# Design review: a minibinder against a bacterial GntR-type HTH protein

The target was a bacterial HTH GntR-type domain-containing protein, possibly one domain of it: MRRLVIKNPKTIRGKVYDYLREKLLSGEIPPHEHLIEAKIAMEIGTSRTPVREALHNLEFEGLIESIPRVGYIVKPISEEEVGEICEIRATIEGLAASWAMGKAQEKLVAELGKNISISEDRVSKGEVRAFVDMDAQFHEIISKHSGSQRLLELAQTLRRHMLRYRIQSIYTVDNVLRAIEGHKGVLRAIEKQDLEKVHQAIRHHMEQSKKDILRYAFKEAPEERK

The starting design was a 92-residue helical minibinder: LKFDFTPIELEEFLHGNYYYPKTQAEAEATGDPEAEKEYEAALKVVLGMQRKQGFTEEERRENLAKAREIFEATGGDEERFKEALLAYLRSQ

Here is the predicted structure of the unmutated complex.
């Protein structure tokens, strides 16, 4: 006889949040789109309160922007901003990795290796979108082991900014597989305790991530001319 | 046979089924060990996607063969591939 397993039900706010986040990820709600609380509540069939709370969470993640007395818009995207954030991240996360290696080399290697193994397992099961969280965890492990609260908070802020571009750029099989190879390259350099190669691996990984974001986030609509 | 895709699941599924024959063709054309590794990884992912959608082993084989056929027929154009594969799935 199978044991009954009762999962914790999602709150209405959590369901609204997941619904909106998925539409942002799919591009059904494009950049510059206005998000009107009452309209969303009507479409979903719920009250305004859980919608308002979900919108606040999406704003905190940097996916939408509150405009006083107007509501929310889906944040616009910028190639220049993607390039700037990727370059700044490469420097900051390279520093975090070098400090983490000096303080927690073995634990860093073990935790990053586990993260990569779980990433590969989930992706091989077709769970490509699960990589969003695994990618964030990979970089969080490095920053967390740096031993600096300031560096951790800065890295977290930069990753939040990148999340909105990744959400507007649907994770695809090729992007995820390249990202996993990038993570492996970083781990290999850390295992060898070669600081120059660690910085190079992180920079290479960020450059590849930039290319993948630009390819998907800034795709042009099909030409209408014949 | 019925499919219950969310919009994002459908896009992921269509892309995964596109990427598999693309990497297969690249591995065949180059013989590069790295291209072969990419193909093997892509195959695992697309099979996982199909299992998640409830396709049987026989159906997964048919879908892989059809995806390769469509990839060749569309000259590897991603948008045309996705349209043709979606039409095929709807006809099932």
């Amino acid at each position: 006889m199978r044991r009954l397993v009762i999962k914790n039900p999602k709150t209405i706010r959590g369901k609204v949040y997941d619904y909106l986040r998925e539409k942002l990820l799919s591009g059904e709600i494009p950049p510059h789109e206005h998000l009107i609380e009452a309209k969303i509540a009507m479409e979903i069939g719920t009250s305004r309160t859980p919608v308002r709370e979900a919108l606040h969470n999406l704003e905190f993640e940097g996916l939408i922007e509150s405009i006083p007395r107007v509501g929310y818009i889906v944040k616009p995207i910028s190639e220049e901003e993607v390039g700037e954030i990727c370059e700044i991240r490469a420097t900051i996360e390279g520093l975090a990795a070098s400090w983490a290696m000096g303080k927690a080399q073995e634990k860093l290697v073990a935790e990053l290796g586990k993260n990569i193994s779980i990433s590969e397992d989930r992706v091989s099961k077709g769970e490509v979108r699960a990589f969003v969280d695994m990618d964030a965890q990979f970089h969080e492990i490095i920053s967390k082991h740096s031993g600096s609260q300031r560096l951790l908070e800065l890295a977290q802020t930069l990753r939040r900014h990148m999340l909105r571009y990744r959400i507007q750029s649907i994770y695809t099989v090729d992007n995820v597989l390249r990202a996993i190879e990038g993570h492996k390259g970083v781990l290999r350099a850390i295992e060898k305790q070669d600081l120059e190669k660690v910085h190079q691996a992180i920079r290479h990984h960020m450059e590849q991530s930039k290319k993948d974001i630009l390819r998907y986030a800034f795709k042009e609509a099909p030409e209408e001319r014949k | 046979l019925k499919f219950d895709f969310t919009p994002i699941e459908l896009e992921e599924f269509l892309h995964g089924n596109y990427y598999y024959p693309k990497t297969q063709a690249e591995a065949e054309a180059t013989g590069d060990p790295e291209a072969e590794k990419e193909y093997e990884a892509a195959l695992k992912v697309v099979l996982g996607m199909q299992r998640k959608q409830g396709f049987t082993e026989e159906e997964r084989r048919e879908n892989l063969a059809k995806a390769r056929e469509i990839f060749e027929a569309t000259g590897g154009d991603e948008e045309r591939f996705k349209e043709a594969l979606l039409a095929y799935l709807r006809s099932q």

The site lay around target residues Val123 to Arg129 and Thr172 to Leu177. On binder helix 1, Ile8, Glu9 and Glu12 met target Arg129, while His15 and Tyr19 lay against target Val173 and Asp174. Helix 2 set Ala41, Val45 and Met49 against a largely hydrophobic target surface that included Val123, Val128, Val173 and Leu177.

Every structure and binding outcome here came from computation, not experiment. Each mutant carried one binder substitution and was compared with its parent, the best design up to that point.

## Lys52 to Phe

Lys52, on helix 2, grazed target Lys125 and Gly126. The Phe mutant was predicted to lose much of its affinity. It could not be placed reliably on the target, perhaps because an aromatic ring suited this polar edge poorly.

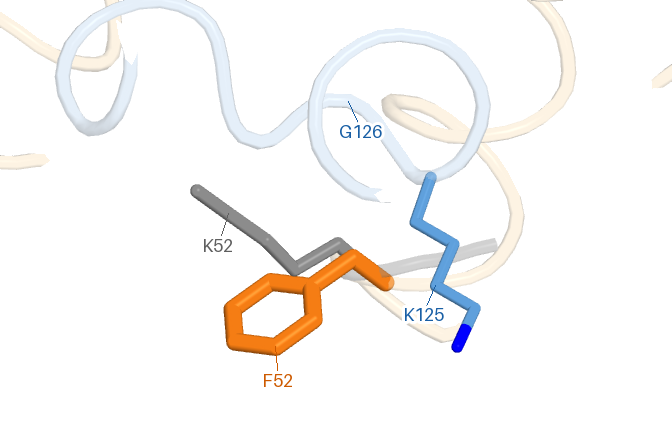
Lys52 (gray) to Phe (orange), overlaid on the parent's pose, with target Lys125 and Gly126 in blue. The close-ups each come from a single predicted structure, whose polar contacts are dashed; some don't hold up in repeat predictions, and the text doesn't count them.

## Pro21 to Val

Pro21, in helix 1, had no lasting target contact. The computed outcome with Val was positive for binding, and this mutant became the parent. Val21 also stayed off the target, but binder Glu11 gained a salt bridge to target Arg225, and His15 traded packing on target Asp174 for Tyr216. Removing proline may have let the helix settle more favorably.

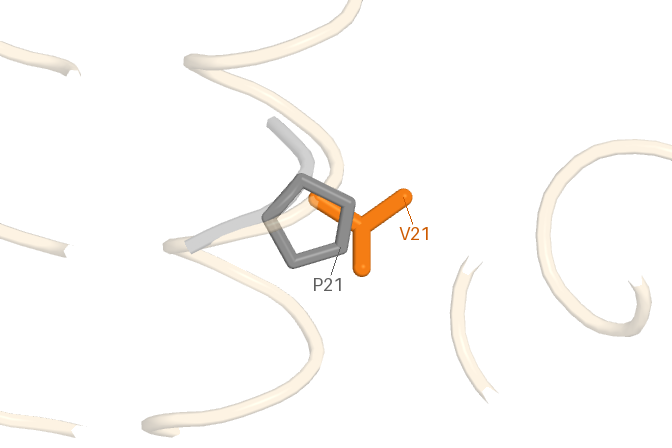
Pro21 to Val, with no target residue close enough to show.

## Lys52 to Trp

Lys52 still brushed target Lys125 and Gly126. Introducing Trp was a predicted setback for binding. The ring found no steady partner, although binder Glu12 gained contact with target Tyr171. Aromatics seemed unsuitable here, but size alone could not explain why Phe had fared worse.

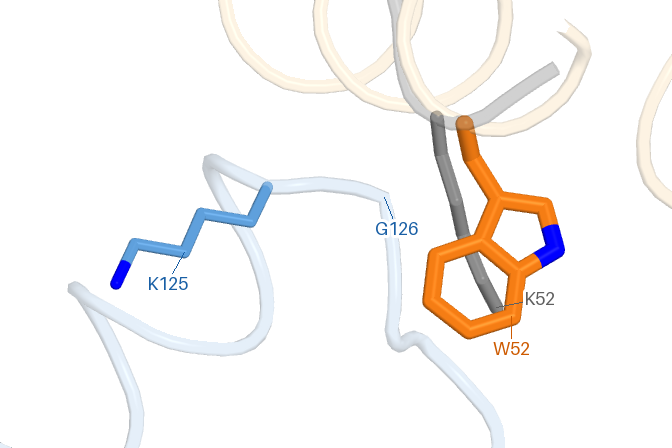
Lys52 to Trp, beside target Lys125 and Gly126.

## Leu86 to Met

Leu86, on helix 4, rested against target Arg225. The Met mutant was predicted to keep about the same affinity and was not retained. That contact disappeared, as did the salt bridges from binder Glu11 and Glu79 to Arg225, suggesting that these interactions contributed little.

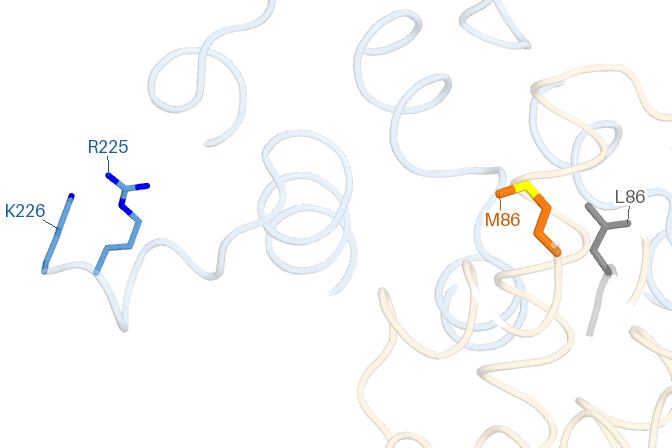
Leu86 to Met, near target Arg225 and Lys226.

## His15 to Gln

His15 touched target Thr172 and Tyr216 and hydrogen-bonded to Asp174. The computed outcome with Gln was flat for binding, so His stayed. Gln kept only the Thr172 contact, implying that a polar replacement could do without the hydrogen bond.

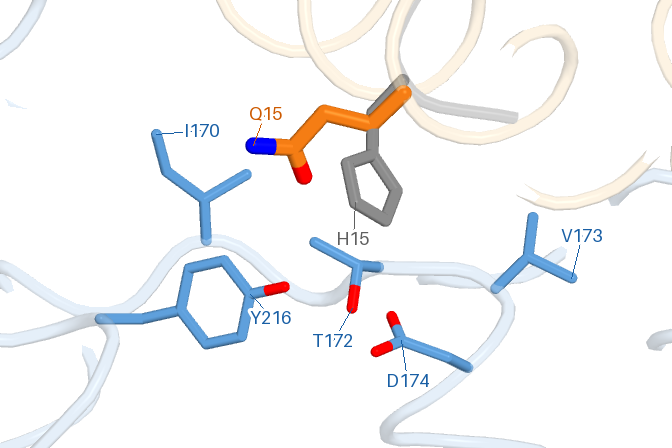
His15 to Gln, near target Thr172, Asp174 and Tyr216.

## Glu83 to Met

Glu83, on helix 4, just reached target Arg225. Met was a neutral change for predicted binding and was set aside. It made no stable contact, and the marginal one it replaced had probably mattered little.

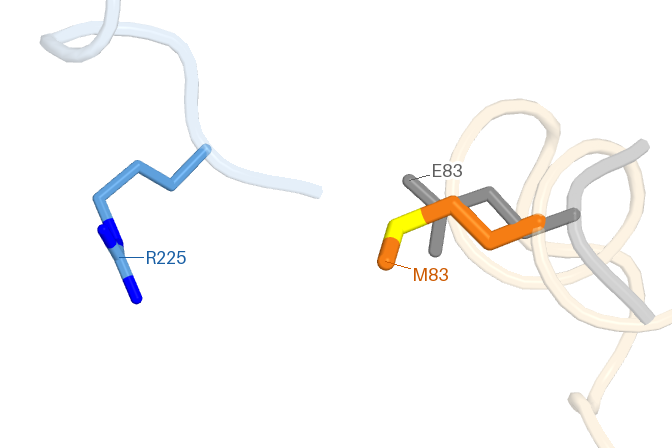
Glu83 to Met, near target Arg225.

## Lys52 to Glu

This substitution reversed the charge skimming target Lys125 and Gly126. The mutant was expected to match the parent's affinity, and Lys remained. Glu52 lightly touched target Gly126 and Glu127. Binder Glu12 and Arg90 gained hydrogen bonds to the target backbone at Tyr171 and Arg225, respectively, while His15 lost its links to Asp174 and Tyr216. Position 52 apparently accepted a flexible, polar residue of either charge.

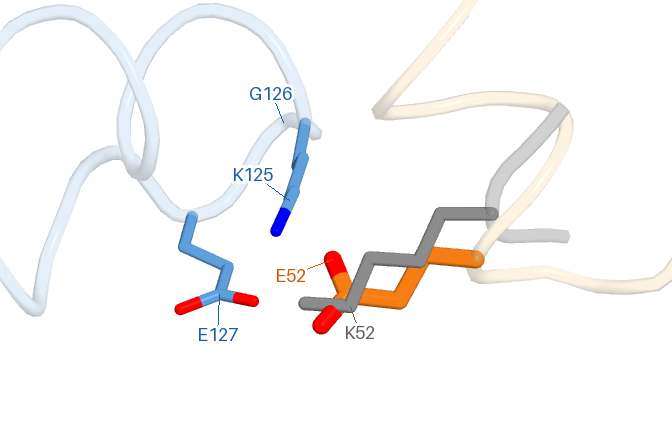
Lys52 to Glu, beside target Lys125, Gly126 and Glu127.

## Gly48 to His

Gly48, on helix 2, sat just within reach of target Ser124, Lys125 and Gly126. The computed outcome with His was strongly negative for binding. No dependable bound arrangement emerged, probably because the helix passed too close to the target to admit a ring.

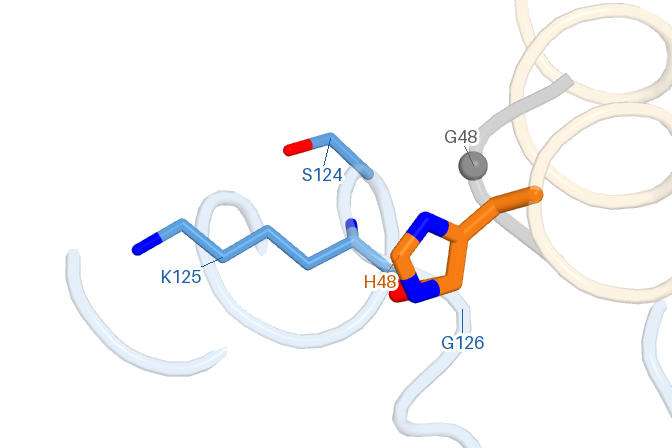
Gly48 to His, facing target Ser124, Lys125 and Gly126.

## Glu26 to Arg

Glu26, in helix 1, had no steady partner on the target. Arg was a predicted improvement for binding and was carried forward with Val21. It made no lasting contact either, and binder His15 lost touch with target Tyr216. The contacts did not explain the gain.

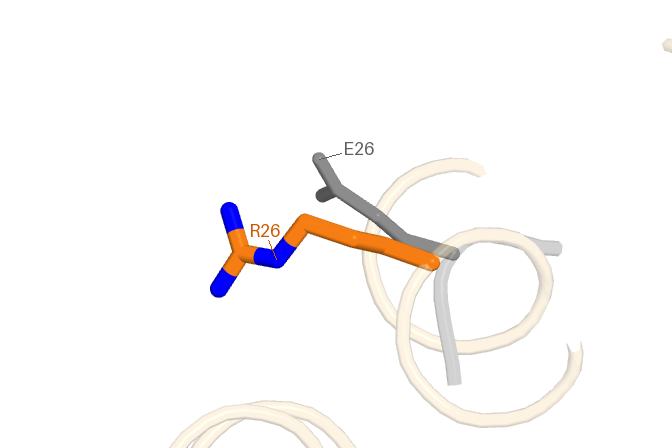
Glu26 to Arg, with no target residue close enough to show.

## His15 to Leu

In this parent, His15 lay against target Thr172. The Leu mutant was predicted to lose affinity sharply. Leu kept that contact, and binder Glu12 and Lys44 reached target Tyr171 and Ser124, respectively, but Met49 lost target Val173. Since Gln had been tolerated, this position near target Asp174 probably needed a polar side chain.

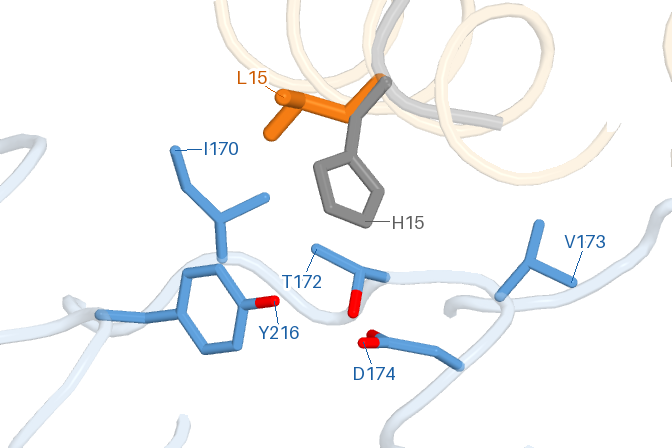
His15 to Leu, near target Thr172, Val173 and Asp174.

## Tyr19 to Asn

Tyr19, on helix 1, covered target Val173 and Asp174. The computed outcome with Asn was heavily negative for binding. The shorter side chain reached only Asp174, likely leaving hydrophobic Val173 less well buried.

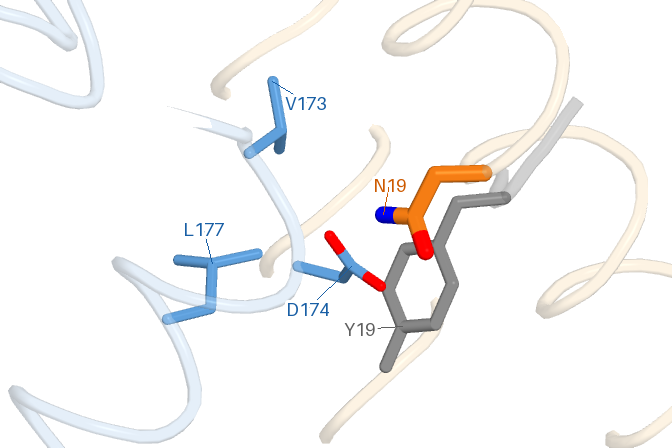
Tyr19 to Asn, facing target Val173, Asp174 and Leu177.

## Arg60 to Ile

Arg60, on helix 3, made no steady target contact. Ile was a neutral change for modelled binding and was not kept. It too stayed clear of the interface, which probably explained the indifference.

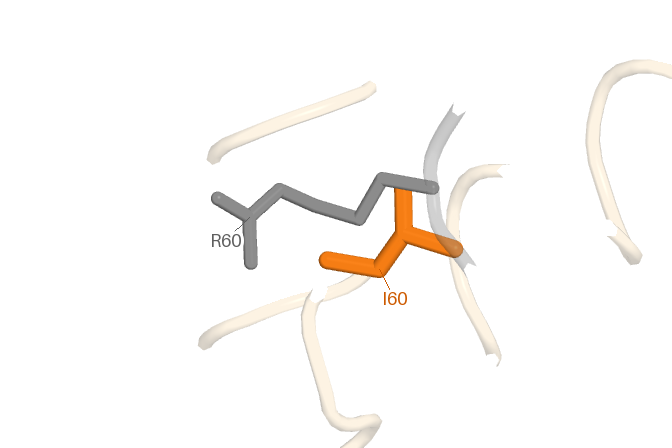
Arg60 to Ile, with no target residue close enough to show.

## Glu12 to Thr

Glu12, on helix 1, leaned on target Arg129 and formed a salt bridge with it. The Thr mutant was predicted to gain affinity and became the parent, keeping Val21 and Arg26. Thr12 gave up Arg129 and nestled against target Val128. A snug nonpolar contact, plausibly through its methyl group, seemed to outweigh the ion pair.

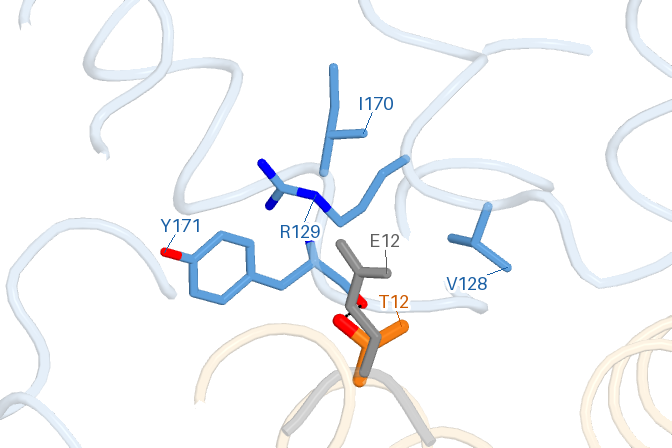
Glu12 to Thr, near target Val128, Arg129 and Tyr171.

## Arg60 to Ile, with Thr12 present

Arg60 remained off the interface in the new parent. The computed outcome with Ile was again flat for binding, and Arg stayed. As before, Ile found no target partner.

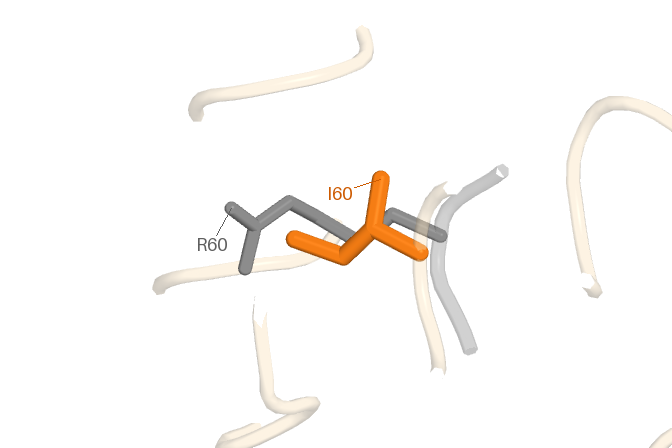
Arg60 to Ile in the Thr12 parent, with no target residue close enough to show.

## Tyr19 to Arg

Tyr19 still spanned target Val173 and Asp174. Introducing Arg was a large setback for predicted binding. It formed a salt bridge with Asp174 but left Val173 and approached the like charge of target Arg178, while binder Ile8 lost target Arg129. Both Asn and Arg had abandoned Val173, pointing to that packing as the tyrosine's main contribution.

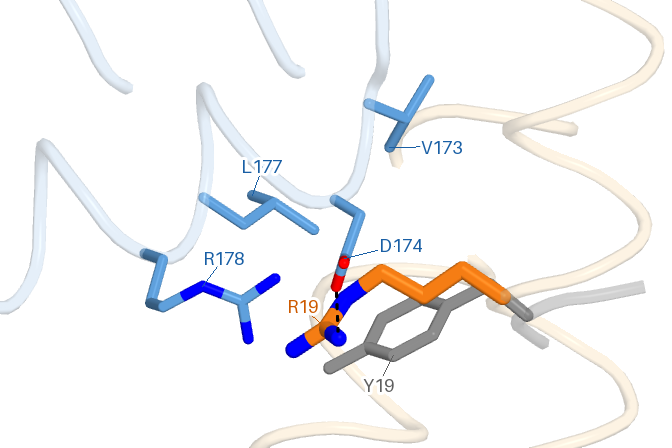
Tyr19 to Arg, near target Val173, Asp174 and Arg178.

## Leu14 to Phe

Leu14, on helix 1, contacted target Arg225. The Phe mutant was predicted to lose affinity badly. It had no steady target contact, but losing Arg225 had cost little at position 86. The ring may instead have disturbed the binder's own packing.

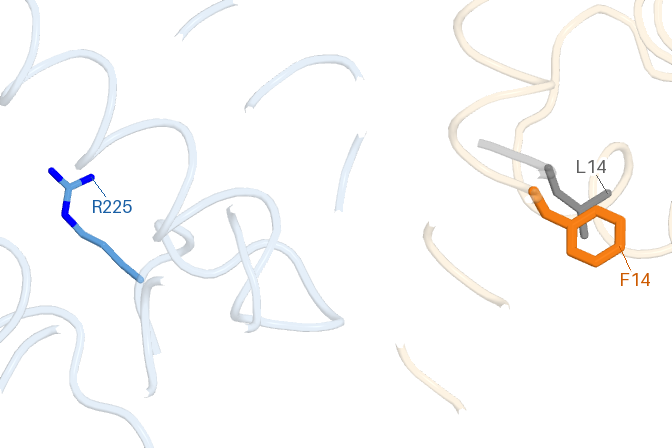
Leu14 to Phe, near target Arg225.

## Thr12 to Ser

Thr12 sat against target Val128. The computed outcome with Ser was negative for binding. Ser left Val128 for target Tyr171 and hydrogen-bonded to its backbone, while binder Ile8 lost target Arg129. Because Ser lacks only the methyl group, this supported a role for nonpolar packing at Val128.

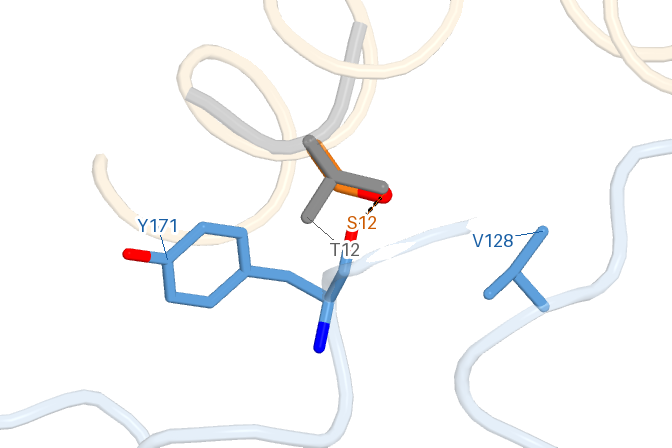
Thr12 to Ser, near target Val128 and Tyr171.

## Gly16 to Gln

Gly16, on helix 1, made glancing contact with target Val173. Gln was a major setback for predicted binding. It touched target Thr172 and Val173 and hydrogen-bonded to the latter's backbone, but the binder shifted. Binder Glu11 gained a salt bridge to target Lys219, while Ile8, Thr12 and Ala41 lost target Arg129, Val128 and Leu177, respectively. The added bulk probably levered the binder out of place.

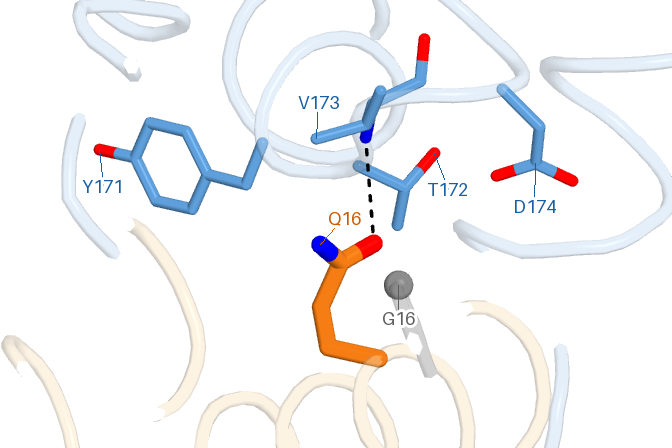
Gly16 to Gln, near target Thr172, Val173 and Asp174.

## Pro21 to Val, Glu26 to Arg and Glu12 to Thr together

The best design carried these three substitutions: LKFDFTPIELETFLHGNYYYVKTQARAEATGDPEAEKEYEAALKVVLGMQRKQGFTEEERRENLAKAREIFEATGGDEERFKEALLAYLRSQ

It was predicted to bind far better than the start, with a confidently modelled interface.

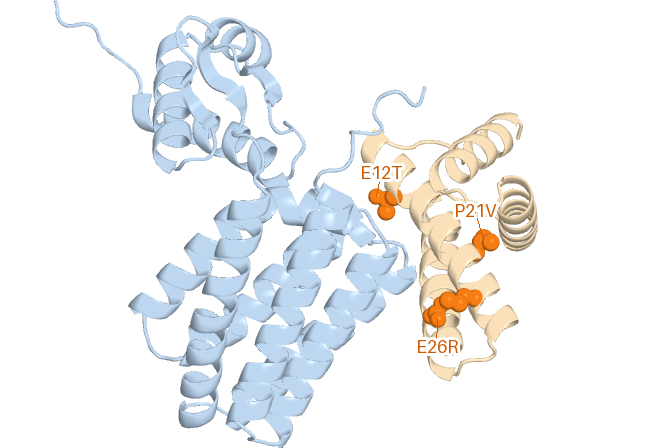
The final complex, with the target pale blue, the binder pale orange and the substituted side chains as orange spheres.

## What the target wanted

The predictions favored close hydrophobic packing over target Val123, Val128, Val173 and Leu177. Binder Ala41, Val45 and Met49 supplied much of it, though they were never varied. Helix 1 did best with the small, branched Thr12 against target Val128, a polar His or Gln at 15 near target Thr172 and Asp174, and the aromatic Tyr19 over target Val173. Val21 and Arg26 were favored without steady target contact, while helix 4's contacts with target Arg225 appeared dispensable.

The predictions argued against bulk in place of binder Gly16 or Gly48, aromatics at 52, Phe for Leu14 and Leu at 15. They also disfavored trading nonpolar packing at positions 12 and 19 for a hydrogen bond or salt bridge.